# Mutating a minibinder against bacterial peptide deformylase

Target sequence: MRVIKYGNPILRMKAKRVEKVDHRIRQLVNEMIEIMRDEEGIGLAAPQVAESISLLVVDHSLIEEDGEPSAYLNPEILAAEGESVFEEGCLSIPDVREDVKRPEVISVRYEDIDGNIHEKKVDGLLARVLQHEIDHLNGILFVDRISPVKKKMIQKKLKQIAAEEREAMAQVA

Starting binder sequence: FRLPSSVIRFVRELLAMYKASGSKDEEIKREVYELIDEVYEAFGDGRFDQRFKDEVLRKLKELLR

The two are predicted to dock like this:
């Protein structure tokens, strides 16, 4: 399992809803958590590991008291308020970091791996990570949310990453 | 979502120190996570340097005394 990079078409797809949490989904969650931690990430979405399904993981142990790496299935932002600016990076876009403006507080609904439905109001780093990862489930990358000037400044780097991803795709064939 | 490795490794170091202390005090645990929030905030504000890291470590050591 590898992290899919910018330029790969799967990152632009709308992820399909997860209808059932079976053995395959549970195994995928565990593998995603492993690679997220190995890559020193705080969040990872299933499209980033070549699975176009509505599933993301977050390492809560780095964010909150008693937190453990956890899965969010079929997450949906119900409401958003405020705004903040925070420098983001993405495992799929190596060596690119830019300030992104997003709502400061969100209300999110999601399912866990036991089938329980949650609705929570979150802020801070968790809200930032969830918005970033939910964007992946909608085919949106953080570089889509930066100013046109900033986008232009990183364009050469993005083309380089896409070329390397194209080569990686050819080798897996 | 990724932060620079220096940030994540520092947060992991703080958590490792807290776990090694064996503390079961809920107020100390809450304060440790407040320090972690300060780390993320300092990173976002461009204040995550060696002086800041030294200050956080000093505060953590005092908390775990």
């Amino acid at each position: 399992m590898r992290v899919i990079k910018y330029g790969n078409p799967i990152l632009r797809m709308k992820a399909k809803r997860v209808e059932k949490v079976d053995h395959r989904i549970r195994q995928l969650v565990n593998e995603m958590i492993e690679i997220m931690r190995d890559e020193e990430g705080i969040g990872l979405a299933a499209p980033q590991v070549a699975e176009s399904i509505s599933l993301l993981v977050v390492d809560h142990s780095l964010i909150e008291e008693d937190g453990e790496p956890s899965a969010y299935l079929n997450p949906e932002i119900l409401a958003a308020e405020g705004e903040s600016v925070f420098e983001e990076g993405c495992l799929s876009i190596p060596d690119v970091r830019e300030d992104v403006k997003r709502p400061e507080v969100i209300s999110v609904r999601y399912e866990d791996i036991d089938g329980n439905i949650h609705e929570k109001k979150v802020d801070g780093l968790l809200a930032r990570v969830l918005q970033h990862e939910i964007d992946h489930l909608n085919g949106i990358l953080f570089v889509d949310r930066i100013s046109p000037v900033k986008k232009k400044m990183i364009q050469k780097k993005l083309k380089q990453i896409a070329a390397e991803e194209r080569e990686a795709m050819a080798q897996v064939a | 979502f990724r932060l620079p490795s220096s940030v994540i490794r520092f947060v992991r170091e703080l958590l490792a120190m807290y776990k090694a202390s064996g503390s079961k005090d809920e107020e100390i645990k809450r304060e440790v996570y407040e320090l972690i929030d300060e780390v993320y905030e300092a990173f976002g504000d461009g204040r995550f340097d060696q002086r800041f890291k030294d200050e956080v470590l000093r505060k953590l050591k005092e908390l775990l005394r």

All structures and binding outcomes here are computed predictions, untested by experiment.

## Variant 1

Would you expect Arg2→Glu with Phe43→Gly to make a weaker binder?

Prediction: Yes, weaker. The starting design remains the baseline, the best design so far, on which each variant is built.

Binder Glu2 keeps the backbone hydrogen bonds to target Gly89 and Arg97 but loses contact with target Glu40, possibly through charge repulsion. Glycine removes the helix 2 ring that rests against target Phe86 and Glu87. Either loss could matter.

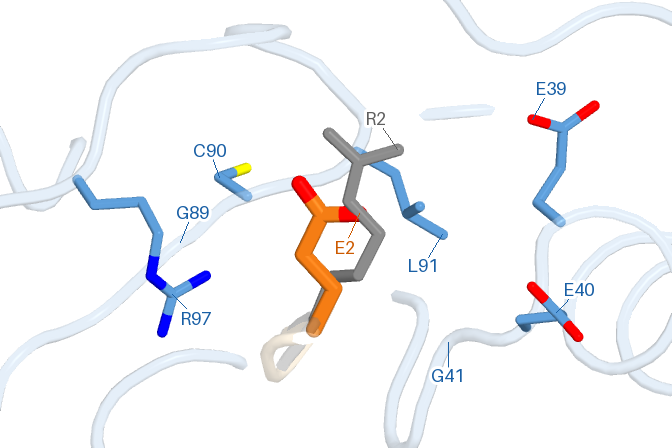
Arg2→Glu, with the old side chain gray, the new one orange, and target residues including Glu40, Gly89 and Arg97 blue. Throughout, dashed lines are the polar contacts of just the one model drawn; the text follows the consensus of the predictions, so the two can differ.

## Variant 2

Is Phe1→Met expected to enhance or reduce affinity?

Prediction: Expected to reduce it, so Phe1 stays.

The binder's first residue nestles among target Ile42, Phe86, Leu125, Val129 and His132. Methionine preserves the backbone hydrogen bonds but misses Leu125, and binder Ile8 loses target Ile42. A broad ring probably fills this largely hydrophobic pocket better than a flexible chain.

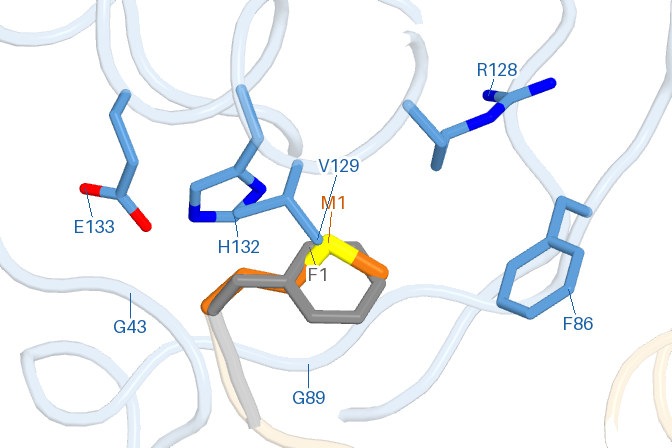
Phe1→Met among target Phe86, Val129 and His132.

## Variant 3

How might Ile8→Val with Tyr40→Asn affect complex formation?

Prediction: Complex formation is strongly disfavoured, and neither mutation is kept.

In helix 1, the shorter valine no longer reaches target Ile42. In helix 2, asparagine still meets target Leu125 but loses tyrosine's packing against target Leu62 and its hydrogen bond to that backbone. Binder Arg9 also loses its salt bridge to target Glu40. Both shortened side chains may contribute.

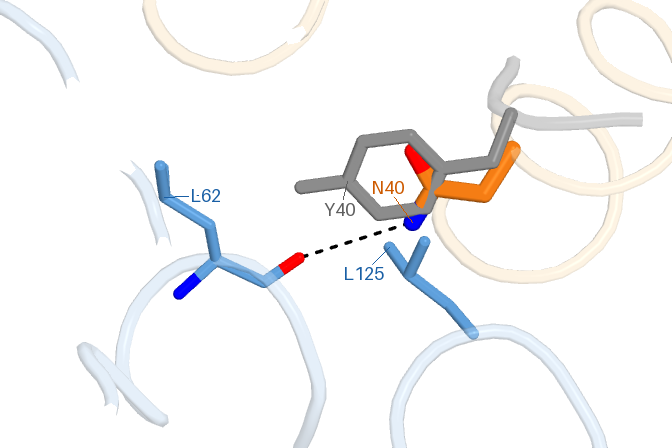
Tyr40→Asn beside target Leu62 and Leu125.

## Variant 4

Do Arg2→Gln and Asp37→Ala together improve, impair or maintain binding?

Prediction: They likely maintain it. The baseline is unchanged.

Binder Gln2 gives up target Glu40 but retains the backbone hydrogen bonds and the contact with target Leu91. Binder Asp37, in helix 2, only grazes target Ile63, so alanine has little to lose. Neither original charge appears essential.

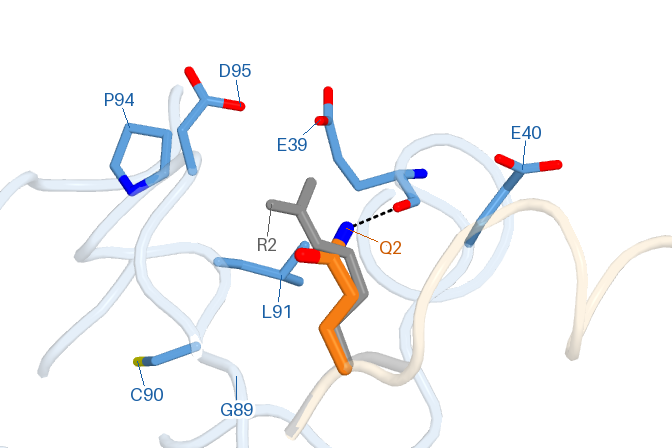
Arg2→Gln near target Glu40, Gly89 and Leu91.

## Variant 5

With Arg12→Lys and Tyr40→Gln, is binding tightened or loosened?

Prediction: Greatly loosened, by the look of it. Both are dropped.

The binder cannot be placed reliably, so its new contacts are unknown. Lysine preserves the positive charge in helix 1, whereas glutamine removes the ring lying against target Leu62 and Leu125. That makes position 40 the likelier cause, though it is not isolated here.

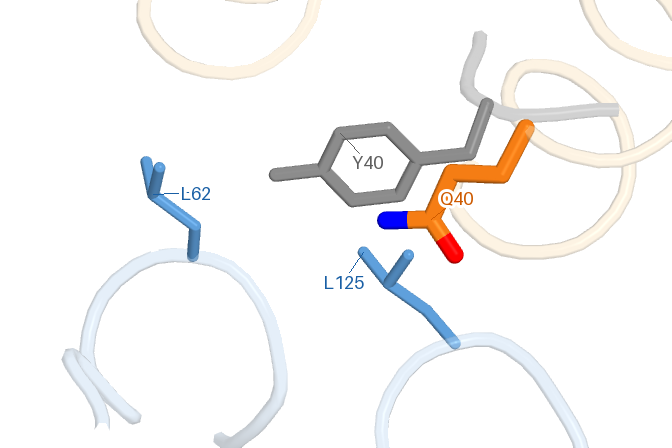
Tyr40→Gln with target Leu62 and Leu125.

## Variant 6

What is the likely effect of Arg2→Gln with Ser5→Leu?

Prediction: Likely a gain in binding. Both enter the baseline.

Binder Gln2 trades arginine's contact with target Glu40 for a hydrogen bond to the backbone of target Glu39. In helix 1, Leu5 packs against Glu40 where serine formed a hydrogen bond. Binder Phe1 loses its packing with target Ile42. Since Gln2 brings no gain in variant 4, leucine's added nonpolar surface may be responsible, alone or with glutamine.

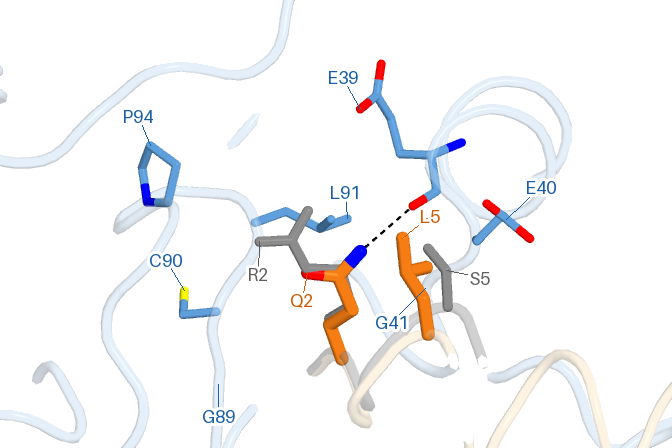
Arg2→Gln and Ser5→Leu near target Glu39, Glu40 and Leu91.

## Variant 7

Would you expect Leu15→Tyr with Arg30→Trp to weaken binding?

Prediction: Yes, it weakens, and the baseline stands.

Tyr15, in binder helix 1, turns a light touch into packing against target Leu62, Glu64 and Glu65, with hydrogen bonds to the nearby backbone. Trp30, in helix 2, loses arginine's faint contact with Glu65. Meanwhile, binder Leu5's packing and Arg9's salt bridge with target Glu40 disappear, perhaps outweighing the additions.

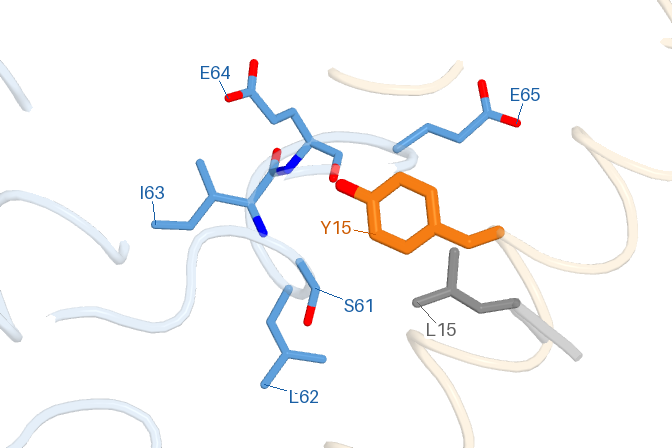
Leu15→Tyr alongside target Ser61 through Glu65.

## Variant 8

Is Val11→Trp expected to raise or lower affinity?

Prediction: Expected to lower it sharply, so Val11 stays.

This helix 1 valine just brushes target Leu62. With tryptophan, no dependable binding arrangement emerges. The bulky ring may crowd the interface or the binder's own helices.

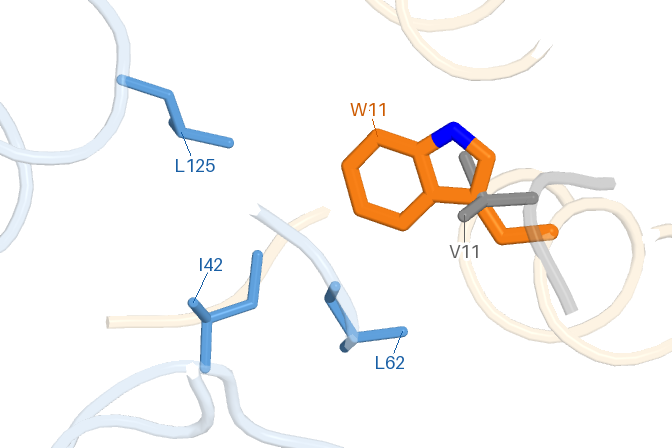
Val11→Trp with target Ile42, Leu62 and Leu125.

## Variant 9

What happens to complex formation with Gln2→Glu and Leu3→Lys?

Prediction: It is strongly disfavoured. Neither mutation carries forward.

The binder's placement becomes uncertain. In its opening loop, Leu3 normally lies against target Ile42 and Phe86, a hydrophobic surface ill suited to a charge. Glu2 still allows a defined complex in variant 1, so suspicion falls mainly on lysine.

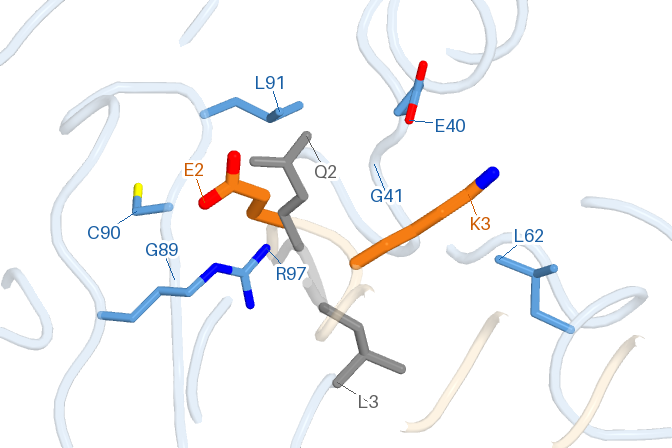
Gln2→Glu and Leu3→Lys with target Glu40, Leu62, Leu91 and Arg97.

## Variant 10

Do Arg12→Asn and Tyr33→Met improve, impair or maintain binding?

Prediction: They likely impair it, and both are set aside.

In the current baseline, binder Arg12 forms a salt bridge with target Glu40. Asparagine loses it, and binder Arg9's bridge goes too. In helix 2, Met33 still meets target Glu64 and Glu65 but loses target Ile63 and the hydrogen bond to target Ser61's backbone. Both the charge and the ring plausibly matter.

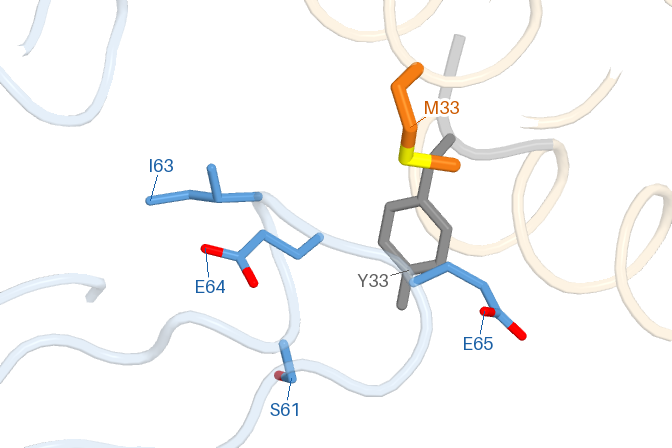
Tyr33→Met beside target Ser61, Ile63, Glu64 and Glu65.

## Variant 11

Does Phe43→Tyr tighten or loosen binding?

Prediction: It appears to loosen it, so Phe43 stays.

The ring remains against target Phe86 and Glu87, and tyrosine adds hydrogen bonds to Glu87. However, binder Tyr33 loses its bond to target Ser61. That loss, or the cost of stripping water from the new hydroxyl, may cancel the benefit.

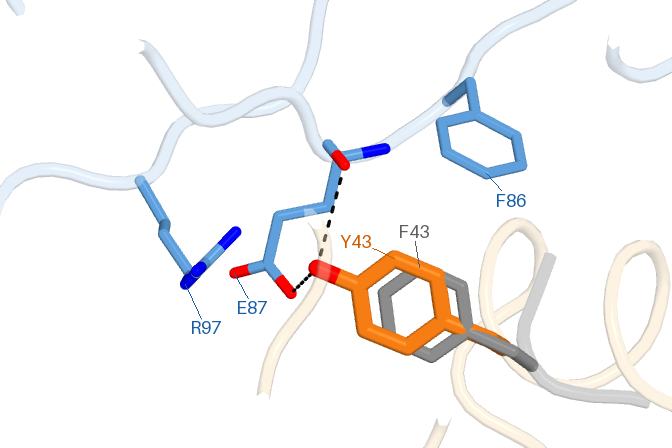
Phe43→Tyr near target Phe86, Glu87 and Arg97.

## Variant 12

What is Pro4→Ala likely to do?

Prediction: Likely a large loss in binding. Pro4 is retained.

Proline sits against target Arg97, which alanine only skims. Target Leu125 also exchanges its contact with binder Phe1 for one with binder Leu3. Proline's rigidity probably holds the opening loop in a shape that seats Phe1.

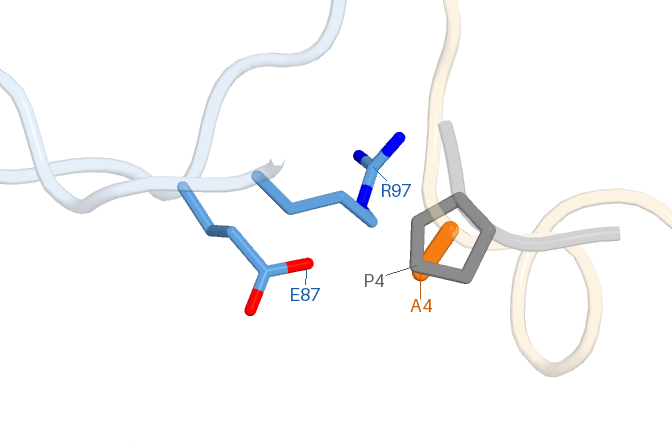
Pro4→Ala beside target Glu87 and Arg97.

## Variant 13

Would you expect Asp25→Ser with Gly44→Asn to make a weaker binder?

Prediction: No, a stronger one, in fact. Both join the baseline.

Binder loop position 25 has no lasting target contact either way. In helix 2, glycine scarcely reaches target Phe86, whereas Asn44 packs against it and hydrogen-bonds to the backbone of target Val85 and Glu87. Binder Phe1 also regains its packing with target Ile42. An amide pairing with exposed strand backbone could explain the gain, though serine may contribute.

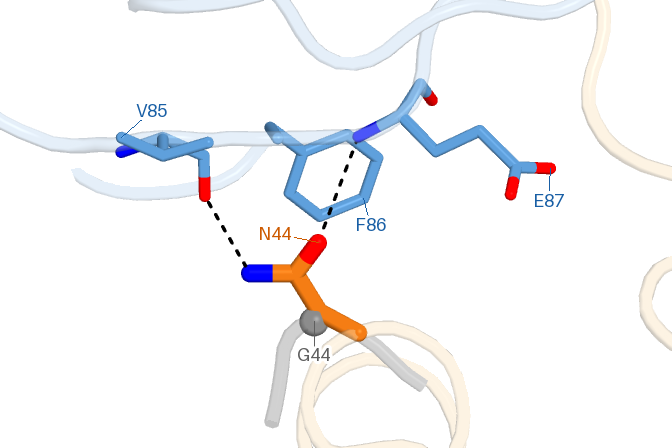
Gly44→Asn alongside target Val85, Phe86 and Glu87.

## Variant 14

Are Arg9→His and Arg12→Lys expected to enhance or reduce affinity?

Prediction: Expected to do neither. The baseline keeps its arginines.

Both helix 1 arginines form salt bridges with target Glu40. His9 substitutes a hydrogen bond, while Lys12 keeps a bridge and touches target Leu62. Glu40 seems to accept different polar partners, at least with one positive charge remaining.

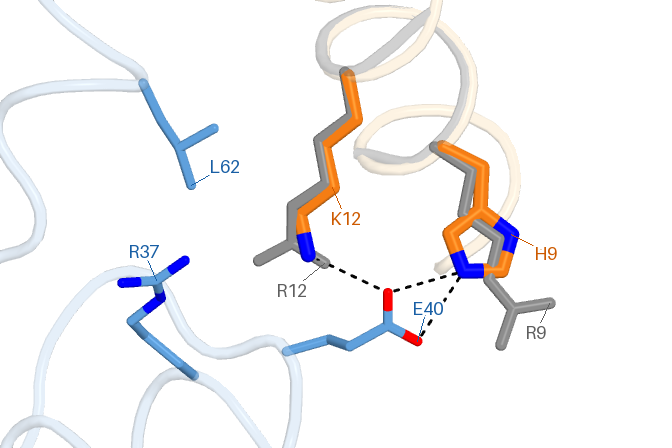
Arg9→His and Arg12→Lys near target Arg37, Glu40 and Leu62.

## Variant 15

How might Pro4→Trp with Tyr40→Leu affect complex formation?

Prediction: It is heavily disfavoured, and both are discarded.

No trustworthy complex is obtained. The binder gives up the proline against target Arg97 and the tyrosine bonded to target Leu62. Other variants suggest that both positions are sensitive, so either could be responsible.

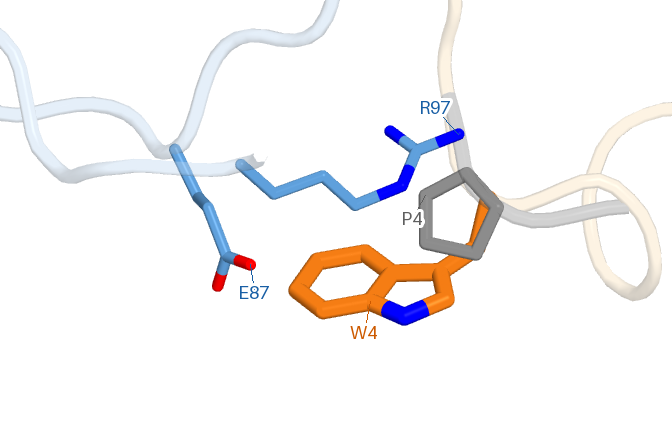
Pro4→Trp with target Glu87 and Arg97.

## Variant 16

Does Tyr40→Val improve, impair or maintain binding?

Prediction: It likely impairs it severely, so Tyr40 stays.

Valine touches target Leu125 and Phe86 but cannot supply the hydrogen bond to target Leu62's backbone. This single mutation suggests that hydrophobic contact alone is insufficient. The asparagine and glutamine variants hint that polarity alone is too: tyrosine combines reach, a ring and a hydroxyl.

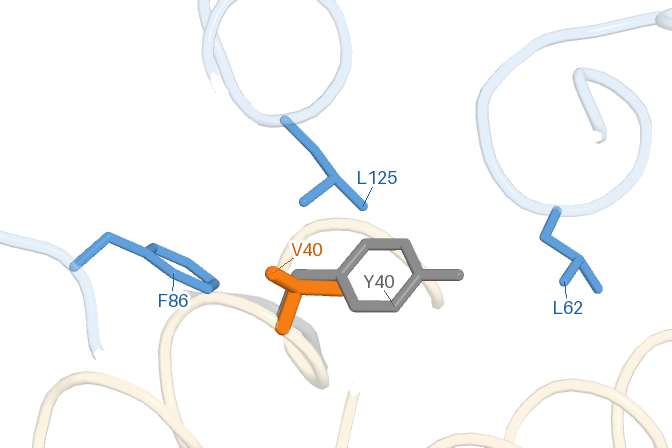
Tyr40→Val among target Leu62, Phe86 and Leu125.

## Variant 17

With Tyr18→Leu, is binding tightened or loosened?

Prediction: Tightened, by the look of it. Leu18 enters the baseline.

Neither residue at this helix 1 position makes steady contact with the target, so contacts do not explain the gain. Leucine may suit the binder's own helix better.

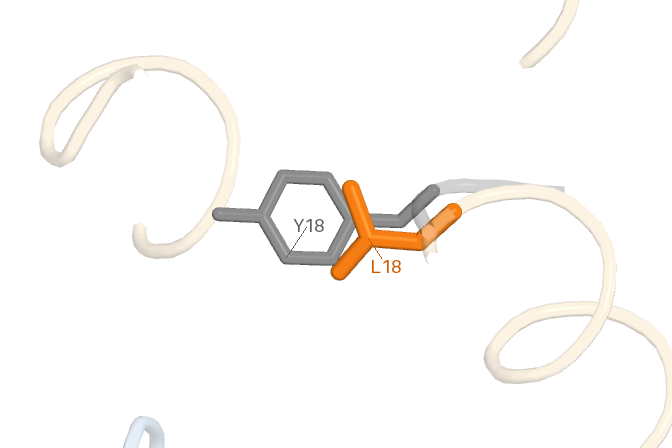
Tyr18→Leu, with no target residue close enough to draw.

## Variant 18

What is the likely effect of Leu5→Glu with Tyr33→Lys?

Prediction: Likely a loss in binding. Neither is adopted.

Binder Glu5 still touches target Glu40 but brings a like charge beside it. Binder Lys33 keeps only target Glu64, losing tyrosine's contacts with target Ser61, Ile63 and Glu65, including the hydrogen bond. Repulsion and reduced packing may both contribute.

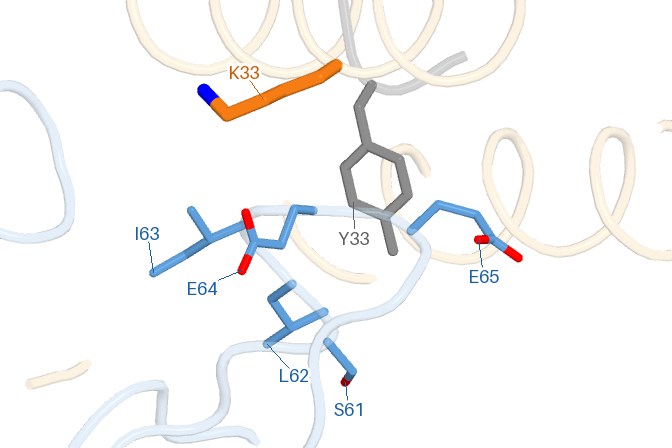
Tyr33→Lys alongside target Ser61 through Glu65.

## What this target wants from a binder

The best design is variant 17, carrying Arg2→Gln, Ser5→Leu, Tyr18→Leu, Asp25→Ser and Gly44→Asn. It is predicted to bind far better than the start, with a confidently modelled interface.

Final binder sequence: FQLPLSVIRFVRELLAMLKASGSKSEEIKREVYELIDEVYEAFNDGRFDQRFKDEVLRKLKELLR

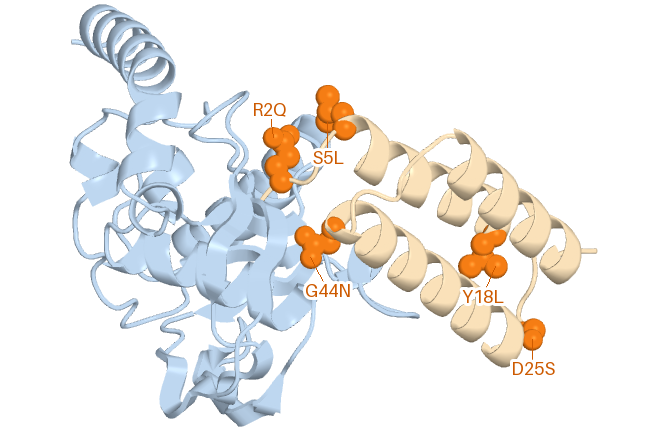
The final complex, with the target pale blue, the binder pale orange, and side chains that differ from the start as orange spheres.

The predictions favour an opening binder loop with aromatic Phe1 in the pocket, hydrophobic Leu3 and rigid Pro4. Position 2 bonds largely through its backbone and accepts glutamine. In helix 1, they favour surrounding target Glu40 with leucine at position 5 and polar partners at 9 and 12, including a positive charge.

In helix 2, they favour Tyr33 and Tyr40, which combine packing with hydrogen bonds to target backbone, and Phe43 and Asn44 against the strand around target Phe86. Away from the interface, binder Leu18 is preferred to tyrosine.

They argue against replacing binder Tyr40 or Pro4, placing tryptophan at 11, or adding a hydroxyl at 43. Less certainly, because the mutations come in pairs, they discourage lysine at 3 and glutamate at 5. Extra contacts alone do not ensure better predicted binding, particularly when established ones are lost.